Sequence changes in a minibinder modelled against a DUF1844 domain-containing protein

The binder covered a helical surface of a DUF1844 domain-containing protein from Ignavibacteria bacterium, where nonpolar side chains lay among glutamines and charged residues. All structures and binding outcomes described here were computed, and none was measured experimentally.

Target sequence: MTEMAEKKIHQAMFLQLILQYQTTAMIGMGKIKNPMTDKIEREMDHAKFSIDMLDMLKSKTNGNLESDEEKFLDQILRDLKLNYVEESGKDKTSSKSENDKTETKSADFEGEKSAE

Starting minibinder, 93 residues: SREEVEEYLDELAELLYRAARETAGDPYLGGIAYMFFMKVRALREGDAESGAGSYSLRPQVFLFLRIFVGDPEEDKELYRRVEEIIEKIEEAR

A model of the two together, with the target as the first chain:
């Protein structure tokens, strides 16, 4: 059916769009090399922007996603937010002469953990 | 071990791409399936790869299967094989 083929294409495009922003966020957090410079770079504001874009996408698609699409987007957001909190915590630990990794479990402003 | 994870990721990527073979003639679906195959294989080499990445893998893999293959009833054996490989990846990390 033509309708089914269009739905499948849109679902695949949705998958790809989310993966694209995930990659951009990971590049900004220094988890993946920037392909344009072939270097590990750290631009935390750019990573946050990409995460905020995915949060916006979740808000705008509320009530219109298939269950597994919603689970996928939610898991991507959880993983990115955990990485963001972890990376942000590295900056904070350098100011208190603390070298203990206490921030790994006590995520501050996000507080969010993946169920894993 | 990392070598085991890399082998299972390669096996997973191949299985997923072959499962999507009926879409190869469509420029959108064929292209996206290929990009997904390359993404899964790229996890083998990953500076960004960690044990936490294994369980974030499940939602995207099973969403891919539903889009490119169909519900589990369409191919119960494929879904079983994919689940088994993912479990092996999770155990080997």
């Amino acid at each position: 059916m033509t309708e089914m083929a269009e739905k499948k294409i849109h679902q695949a495009m949705f998958l790809q769009l989310i993966l694209q922003y995930q990659t951009t966020a990971m590049i900004g957090m220094g988890k993946i090399k920037n392909p344009m410079t072939d270097k590990i770079e750290r631009e935390m504001d750019h990573a946050k922007f990409s995460i905020d874009m995915l949060d916006m996408l979740k808000s705008k698609t509320n009530g219109n996603l298939e269950s597994d699409e919603e689970k996928f987007l939610d898991q991507i957001l959880r993983d990115l937010k955990l990485n963001y909190v972890e990376e942000s915590g590295k900056d904070k630990t350098s100011s208190k002469s603390e070298n203990d990794k206490t921030e790994t479990k006590s995520a501050d402003f996000e507080g969010e953990k993946s169920a894993e | 071990s990392r070598e085991e994870v890399e082998e299972y990721l390669d096996e997973l990527a191949e299985l997923l791409y072959r499962a999507a073979r009926e879409t190869a003639g469509d420029p959108y679906l064929g292209g996206i399936a290929y990009m997904f195959f390359m993404k899964v294989r790229a996890l083998r080499e990953g500076d960004a790869e960690s044990g936490a990445g294994s369980y974030s893998l499940r939602p995207q893999v099973f969403l891919f299967l539903r889009i490119f293959v169909g519900d589990p009833e369409e191919d119960k054996e494929l879904y079983r094989r994919v689940e088994e490989i993912i479990e092996k990846i999770e155990e080997a990390r």

Two binder helices made the initial interface. On helix 2, Y28, L29, I32, M35, F36 and K39 followed the target from K8 to Q22. On helix 4, P59, Q60, L63, F64, R66, I67 and F68 covered target Q11, A12, L15, D68, E69, F72 and Q75. Each design was made from, and compared with, the best obtained up to that point, called the working design.

For K39Y/Y55N/Q60F, the prediction was that binding went sharply down. Binder K39 had rested against target L19 and hydrogen-bonded to Q22, binder Q60 had touched target F72, and Y55 had no stable partner. The variant could not be placed reliably, leaving its contacts unknown. Aromatic rings at 39 and 60 may have crowded the interface, but the changes were not separated.

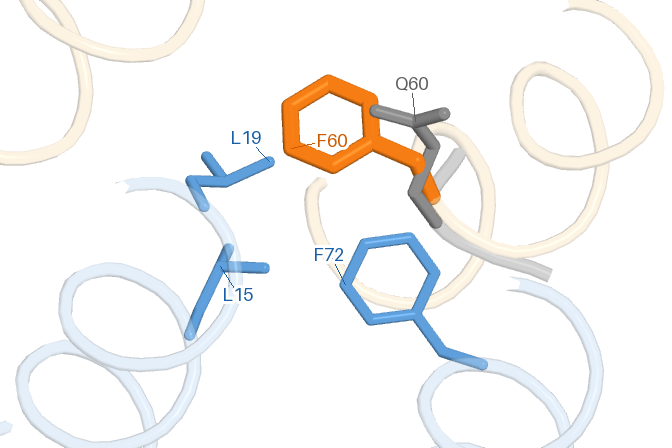
Q60F is shown near target L15, L19 and F72, with the old side chain gray, the new one orange and target residues blue. These views use one predicted model apiece and draw its polar contacts as dashes; some don't hold up in repeat predictions, and the text doesn't count them.

Under L29K/M35F, predicted binding was much worse. On binder helix 2, L29 had lain against target K8 and I9, and M35 against target Q16. No dependable pose emerged. The new lysine could have placed like charges together near target K8, and the rigid phenylalanine may have fitted less easily than methionine.

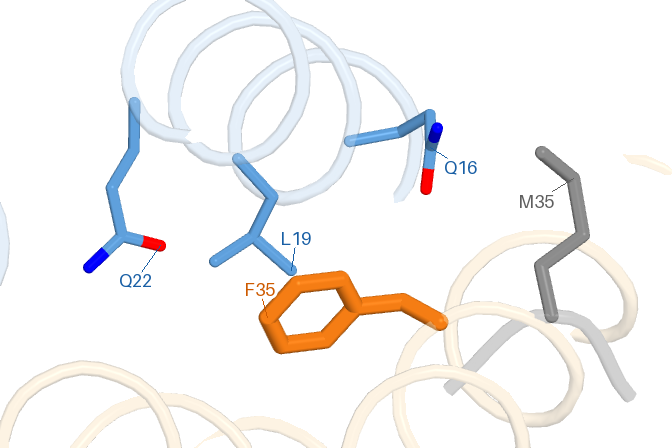
M35F is shown near target Q16, L19 and Q22, with the variant overlaid on the earlier pose.

The design carrying R66K was modelled as a looser binder than the working design. Lysine kept the salt bridge to target D68 but lost arginine's packing against that residue. The pose shifted, and binder F36, P59 and L63 lost contact with target L15, F72 and E69, respectively. Preserving the charge apparently did not preserve the surrounding fit.

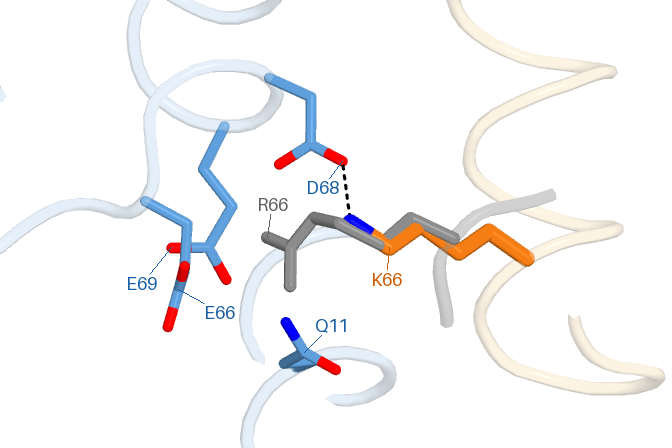
R66K is shown with target Q11, E66, D68 and E69.

With Q60Y/I67F, the computed affinity fell steeply. On binder helix 4, Q60 had met target F72, while I67 had nestled against target Q11, A12 and L15. The variant had no reliable placement, possibly because one or both rings needed more room than the interface offered.

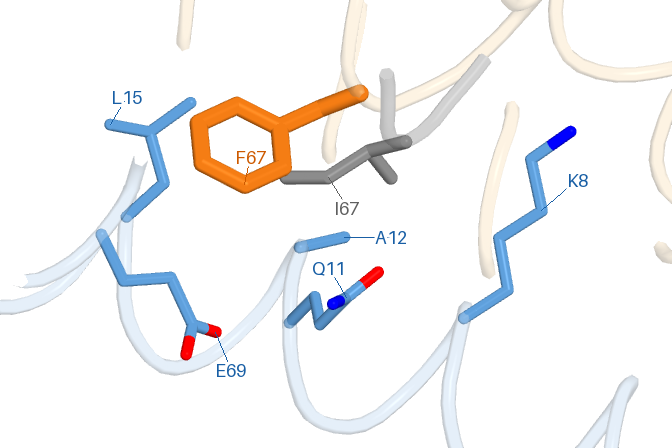
I67F is shown with target K8, Q11, A12, L15 and E69.

The model indicated that Y55L/I67V greatly weakened the interface. Binder Y55 had made no consistent contact, whereas valine shortened the side chain that met target Q11, A12 and L15. The pose became uncertain. A gap at 67 was plausible, although the change at 55 could also have contributed.

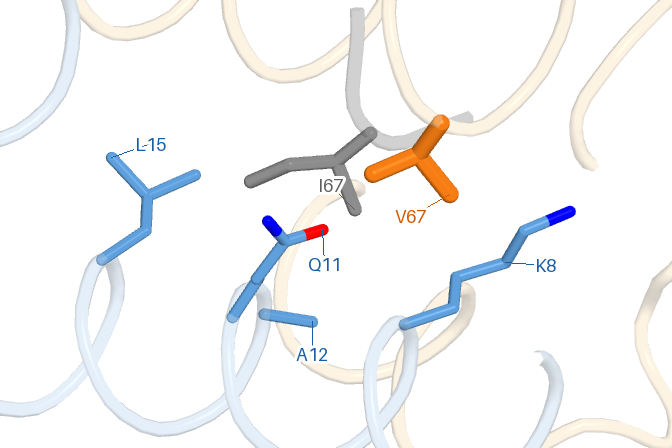
I67V is shown near target K8, Q11, A12 and L15, with the variant overlaid on the earlier pose.

In silico, E45D/Y55M raised affinity for the target. Binder loop position 45 had no lasting contact before or after. At the start of helix 4, M55 packed against target Q22 and M26, where tyrosine had found no steady partner, and binder S50 gained contact with target K31. A flexible, nonpolar methionine may have suited this edge of the site, although its effect was not isolated. Both changes entered the working design.

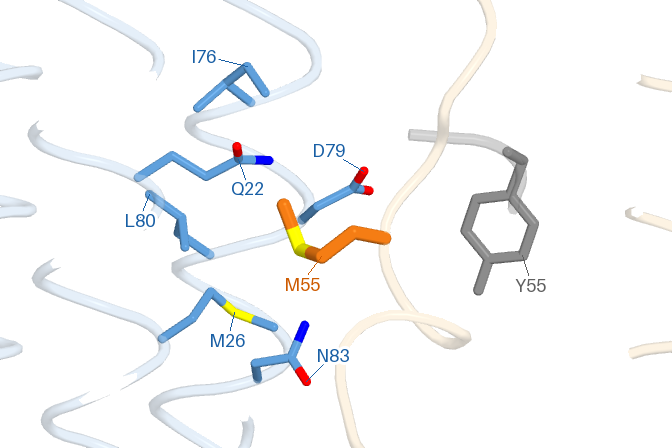
Y55M is shown near target Q22, M26, I76, D79, L80 and N83, with the old binder overlaid on the new pose.

For G51N, the call was that predicted binding went up. In binder helix 3, glycine had only grazed target M26 and K31. Asparagine packed against both and hydrogen-bonded to the K31 backbone, a partner suited to its amide group. Binder L43 also reached target M26, and binder D45 engaged target I32 and the K33 backbone. These gains apparently outweighed the contacts lost by binder F36, K39 and S50 with target L15, T23 and K31, respectively. G51N was carried forward.

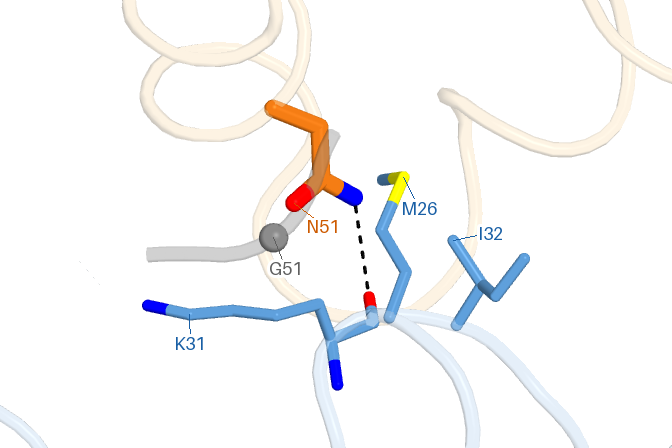
G51N is shown with target M26, K31 and I32.

Under K39N/G53S/Q60I, modelled binding was far worse. Binder K39 had spanned target L19 to reach Q22, binder Q60 now lay against target L19 and F72, and G53 sat in a loop without a regular partner. No credible pose was obtained. Asparagine may have been too short at 39, or branched isoleucine the wrong shape at 60.

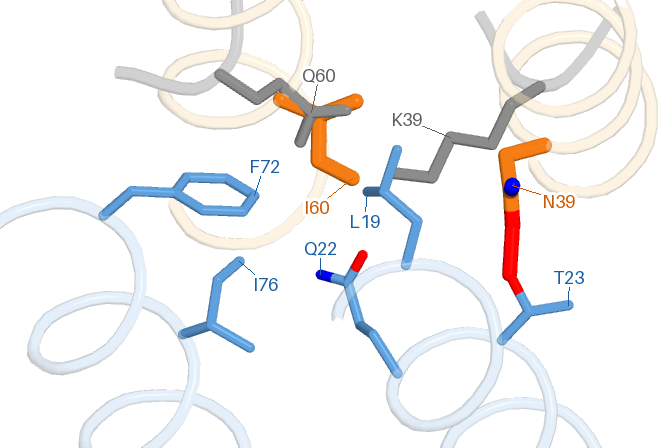
Q60I and K39N are shown with target L19, Q22, T23, F72 and I76.

The design carrying only K39N/Q60I was also predicted to be a much looser binder than the working design. Again it could not be positioned with confidence. G53S was therefore unnecessary for the loss, and replacing the two binder residues beside target L19 was sufficient.

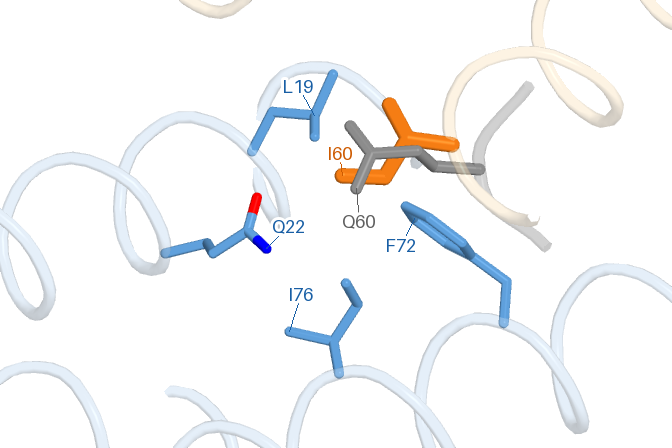
Q60I is shown with target L19, Q22, F72 and I76.

With K39T, the expected affinity fell sharply. This change alone left the binder without a trustworthy pose. Lysine had offered a long hydrocarbon stem to target L19 and a terminal amine to target Q22. Threonine, like the asparagine and tyrosine tried earlier, lacked that combination, which probably mattered here.

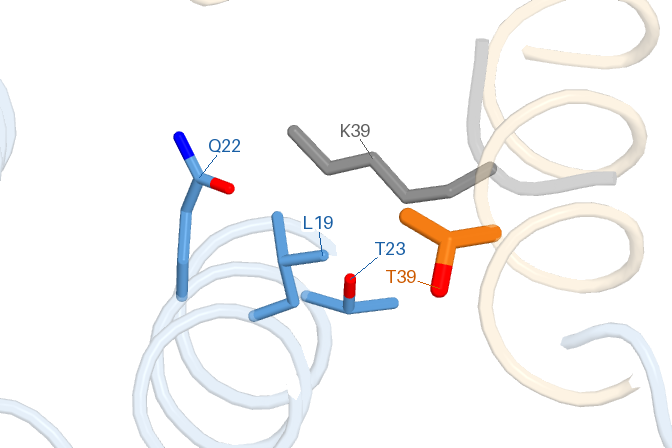
K39T is shown with target L19, Q22 and T23.

According to the model, L63V severely weakened the interface. From binder helix 4, leucine had touched both target L15 and F72, and the valine variant had no well-defined placement. Valine is also nonpolar, but it is shorter and less favorable in helices, so reach or helix stability may have suffered.

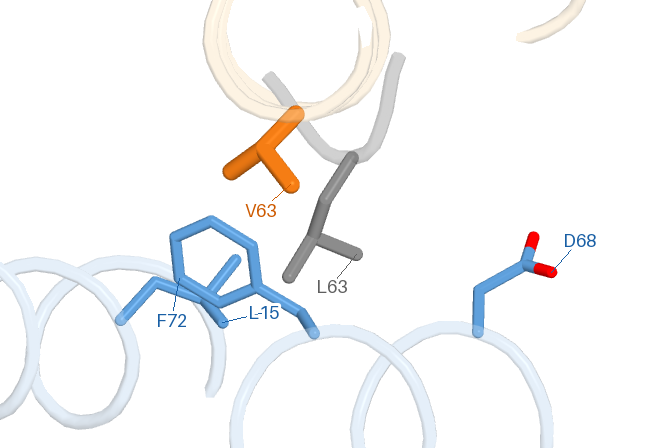
L63V is shown with target L15, D68 and F72.

In silico, N51S/S54G/M55L lowered affinity substantially. Binder N51 had held target M26 and K31, and the backbone of binder S54 had hydrogen-bonded to target N83. Binder M55 had packed against target M26, K31 and N83, with a backbone hydrogen bond to Q22. The variant yielded no reliable pose, suggesting that this cluster mattered without identifying the change responsible.

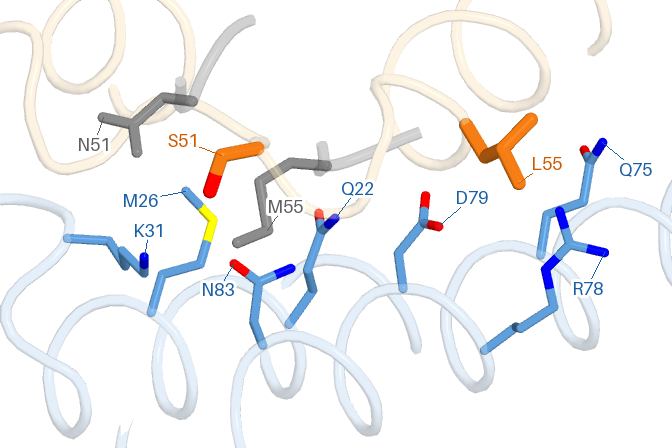
M55L and N51S are shown near target Q22, M26, K31, Q75, R78, D79 and N83, with the variant overlaid on the earlier pose.

For F36V/R66K, the prediction was that binding went down. Binder F36 had packed against target L19, whereas valine only brushed L15 and L19. Binder K66 formed a salt bridge with target D68, which arginine by then scarcely reached. Binder M55 rearranged its contacts, S56 and P59 gained target Q75 and F72, respectively, and L63 lost target L15. Thinner coverage of the target leucines may have outweighed the gains.

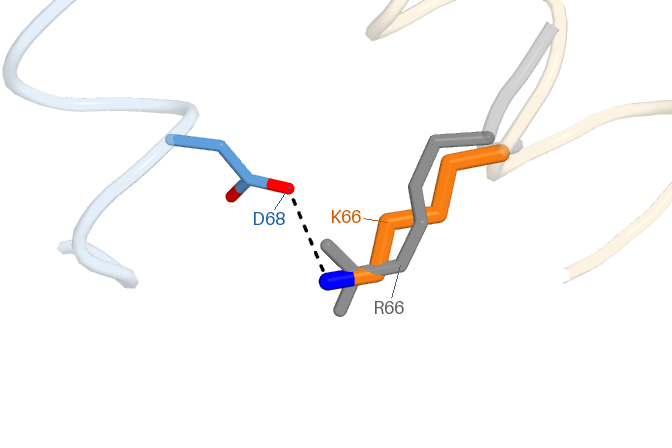
R66K is shown with target D68.

Under M35Q/L63M/R66K, predicted binding was better. Binder Q35 kept methionine's contact with target Q16, a reasonable setting for a polar side chain. Binder M63 retained target L15 and F72 and extended to D68, with which binder K66 formed a salt bridge. Binder D26 and P59 gained target I9 and F72, respectively, while S56 lost a backbone hydrogen bond to target D79. Methionine's reach may have helped, but no single change could be credited, and R66K had appeared in less favorable designs. All three entered the working design.

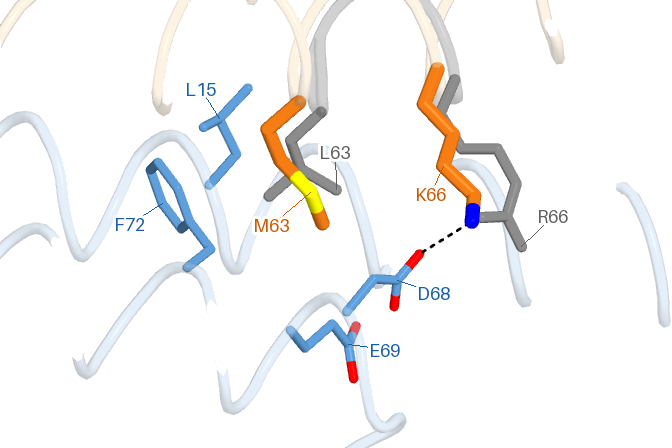
L63M and R66K are shown with target L15, D68, E69 and F72.

The design carrying F36V/S54G was computed to be a far looser binder than the working design. Binder V36 again made only marginal contact with target L19, where phenylalanine had packed. Binder G54 made a backbone hydrogen bond to target N83, where serine now had no steady contact, and binder K39 gained a hydrogen bond to target T23. However, binder D26, L29 and I32 lost target I9, K8 and M13, respectively. The smaller side chain at 36 may have unsettled helix 2, and glycine may have added flexibility.

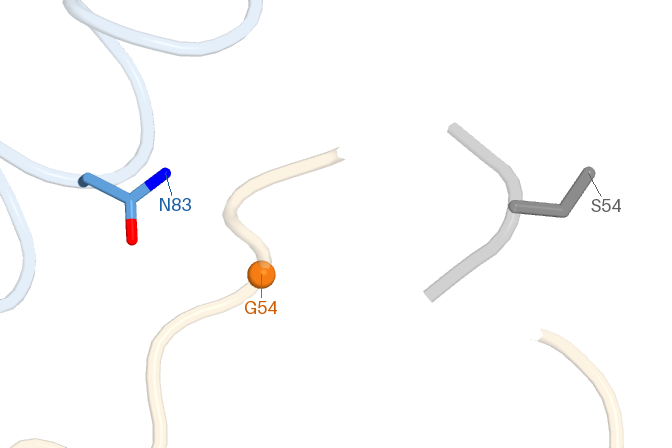
S54G is shown near target N83, with the old binder overlaid on the new pose.

With G46A/M63R, the modelled affinity fell markedly. Binder loop position 46 remained peripheral, skimming target K33 instead of K31 and I40. Binder R63 kept target L15 and F72 and exchanged packing on D68 for a salt bridge with E69. Binder Q35 gained a hydrogen bond to target Q16 and L43 reached target I32, but binder K39 lost target L19, and N51 lost target M26 and its hydrogen bond to the K31 backbone. Either a charge beside nonpolar residues or a stiffer loop could have caused these shifts.

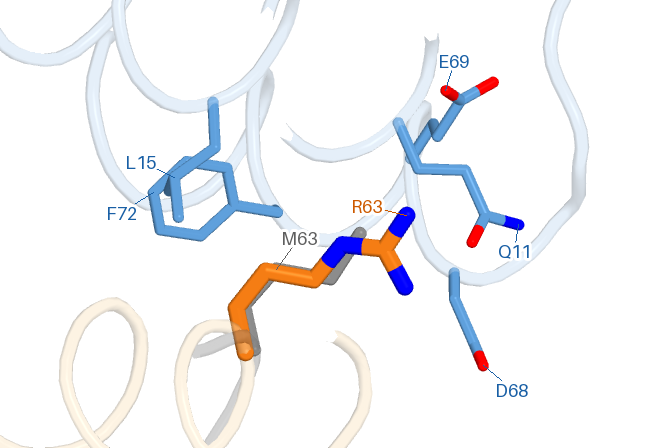
M63R is shown with target Q11, L15, D68, E69 and F72.

The model indicated that A42D/P59A greatly weakened the interface. Binder A42, on helix 2, had lightly touched target I32, and binder P59 had packed against target F72 and Q75. The variant's placement was unresolved. Aspartate may have been unwelcome beside isoleucine, and alanine offered less packing surface than the proline ring.

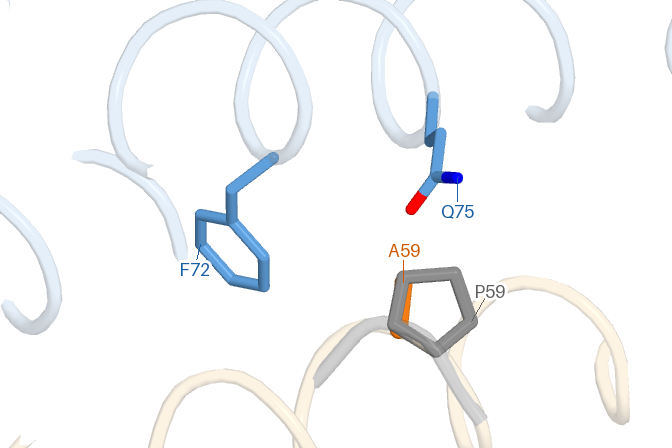
P59A is shown with target F72 and Q75.

The best design overall carried M35Q/E45D/G51N/Y55M/L63M/R66K. It had a confidently modelled interface and was predicted to bind far better than the starting design.

Final sequence: SREEVEEYLDELAELLYRAARETAGDPYLGGIAYQFFMKVRALRDGDAESNAGSMSLRPQVFMFLKIFVGDPEEDKELYRRVEEIIEKIEEAR

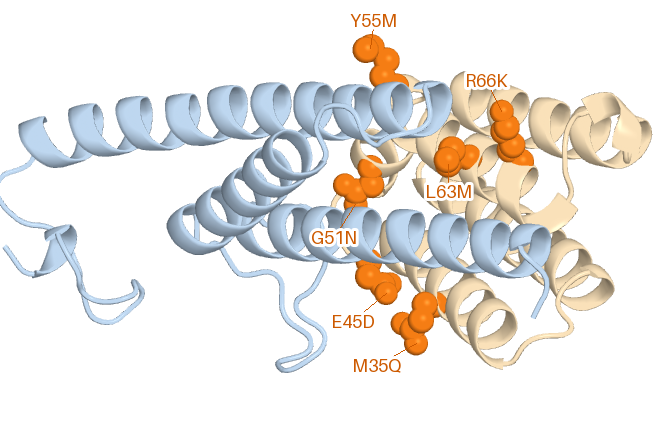
The final complex is shown with the target pale blue, the binder pale orange and side chains differing from the start as orange spheres.

Taken together, the predictions favored close nonpolar coverage of target I9, A12, L15, L19 and F72, supplied by binder Y28, L29, I32, F36, P59, M63, F64, I67 and F68, with Q60 alongside. The clearest preferences came from single changes: a long lysine at binder 39 for target L19 and Q22, asparagine at 51 for target M26 and the K31 backbone, and more reach than valine at 63, where leucine and methionine both served. Methionine at binder 55 and glutamine at 35 were favored only in combinations, and lysine at 66 depended on its context. The predictions argued against shortening binder 39 or 63. Less certainly, because other changes accompanied them, they disfavored valine at 36, aromatic rings at 60 or 67, and new charges at 29, 42 or 63.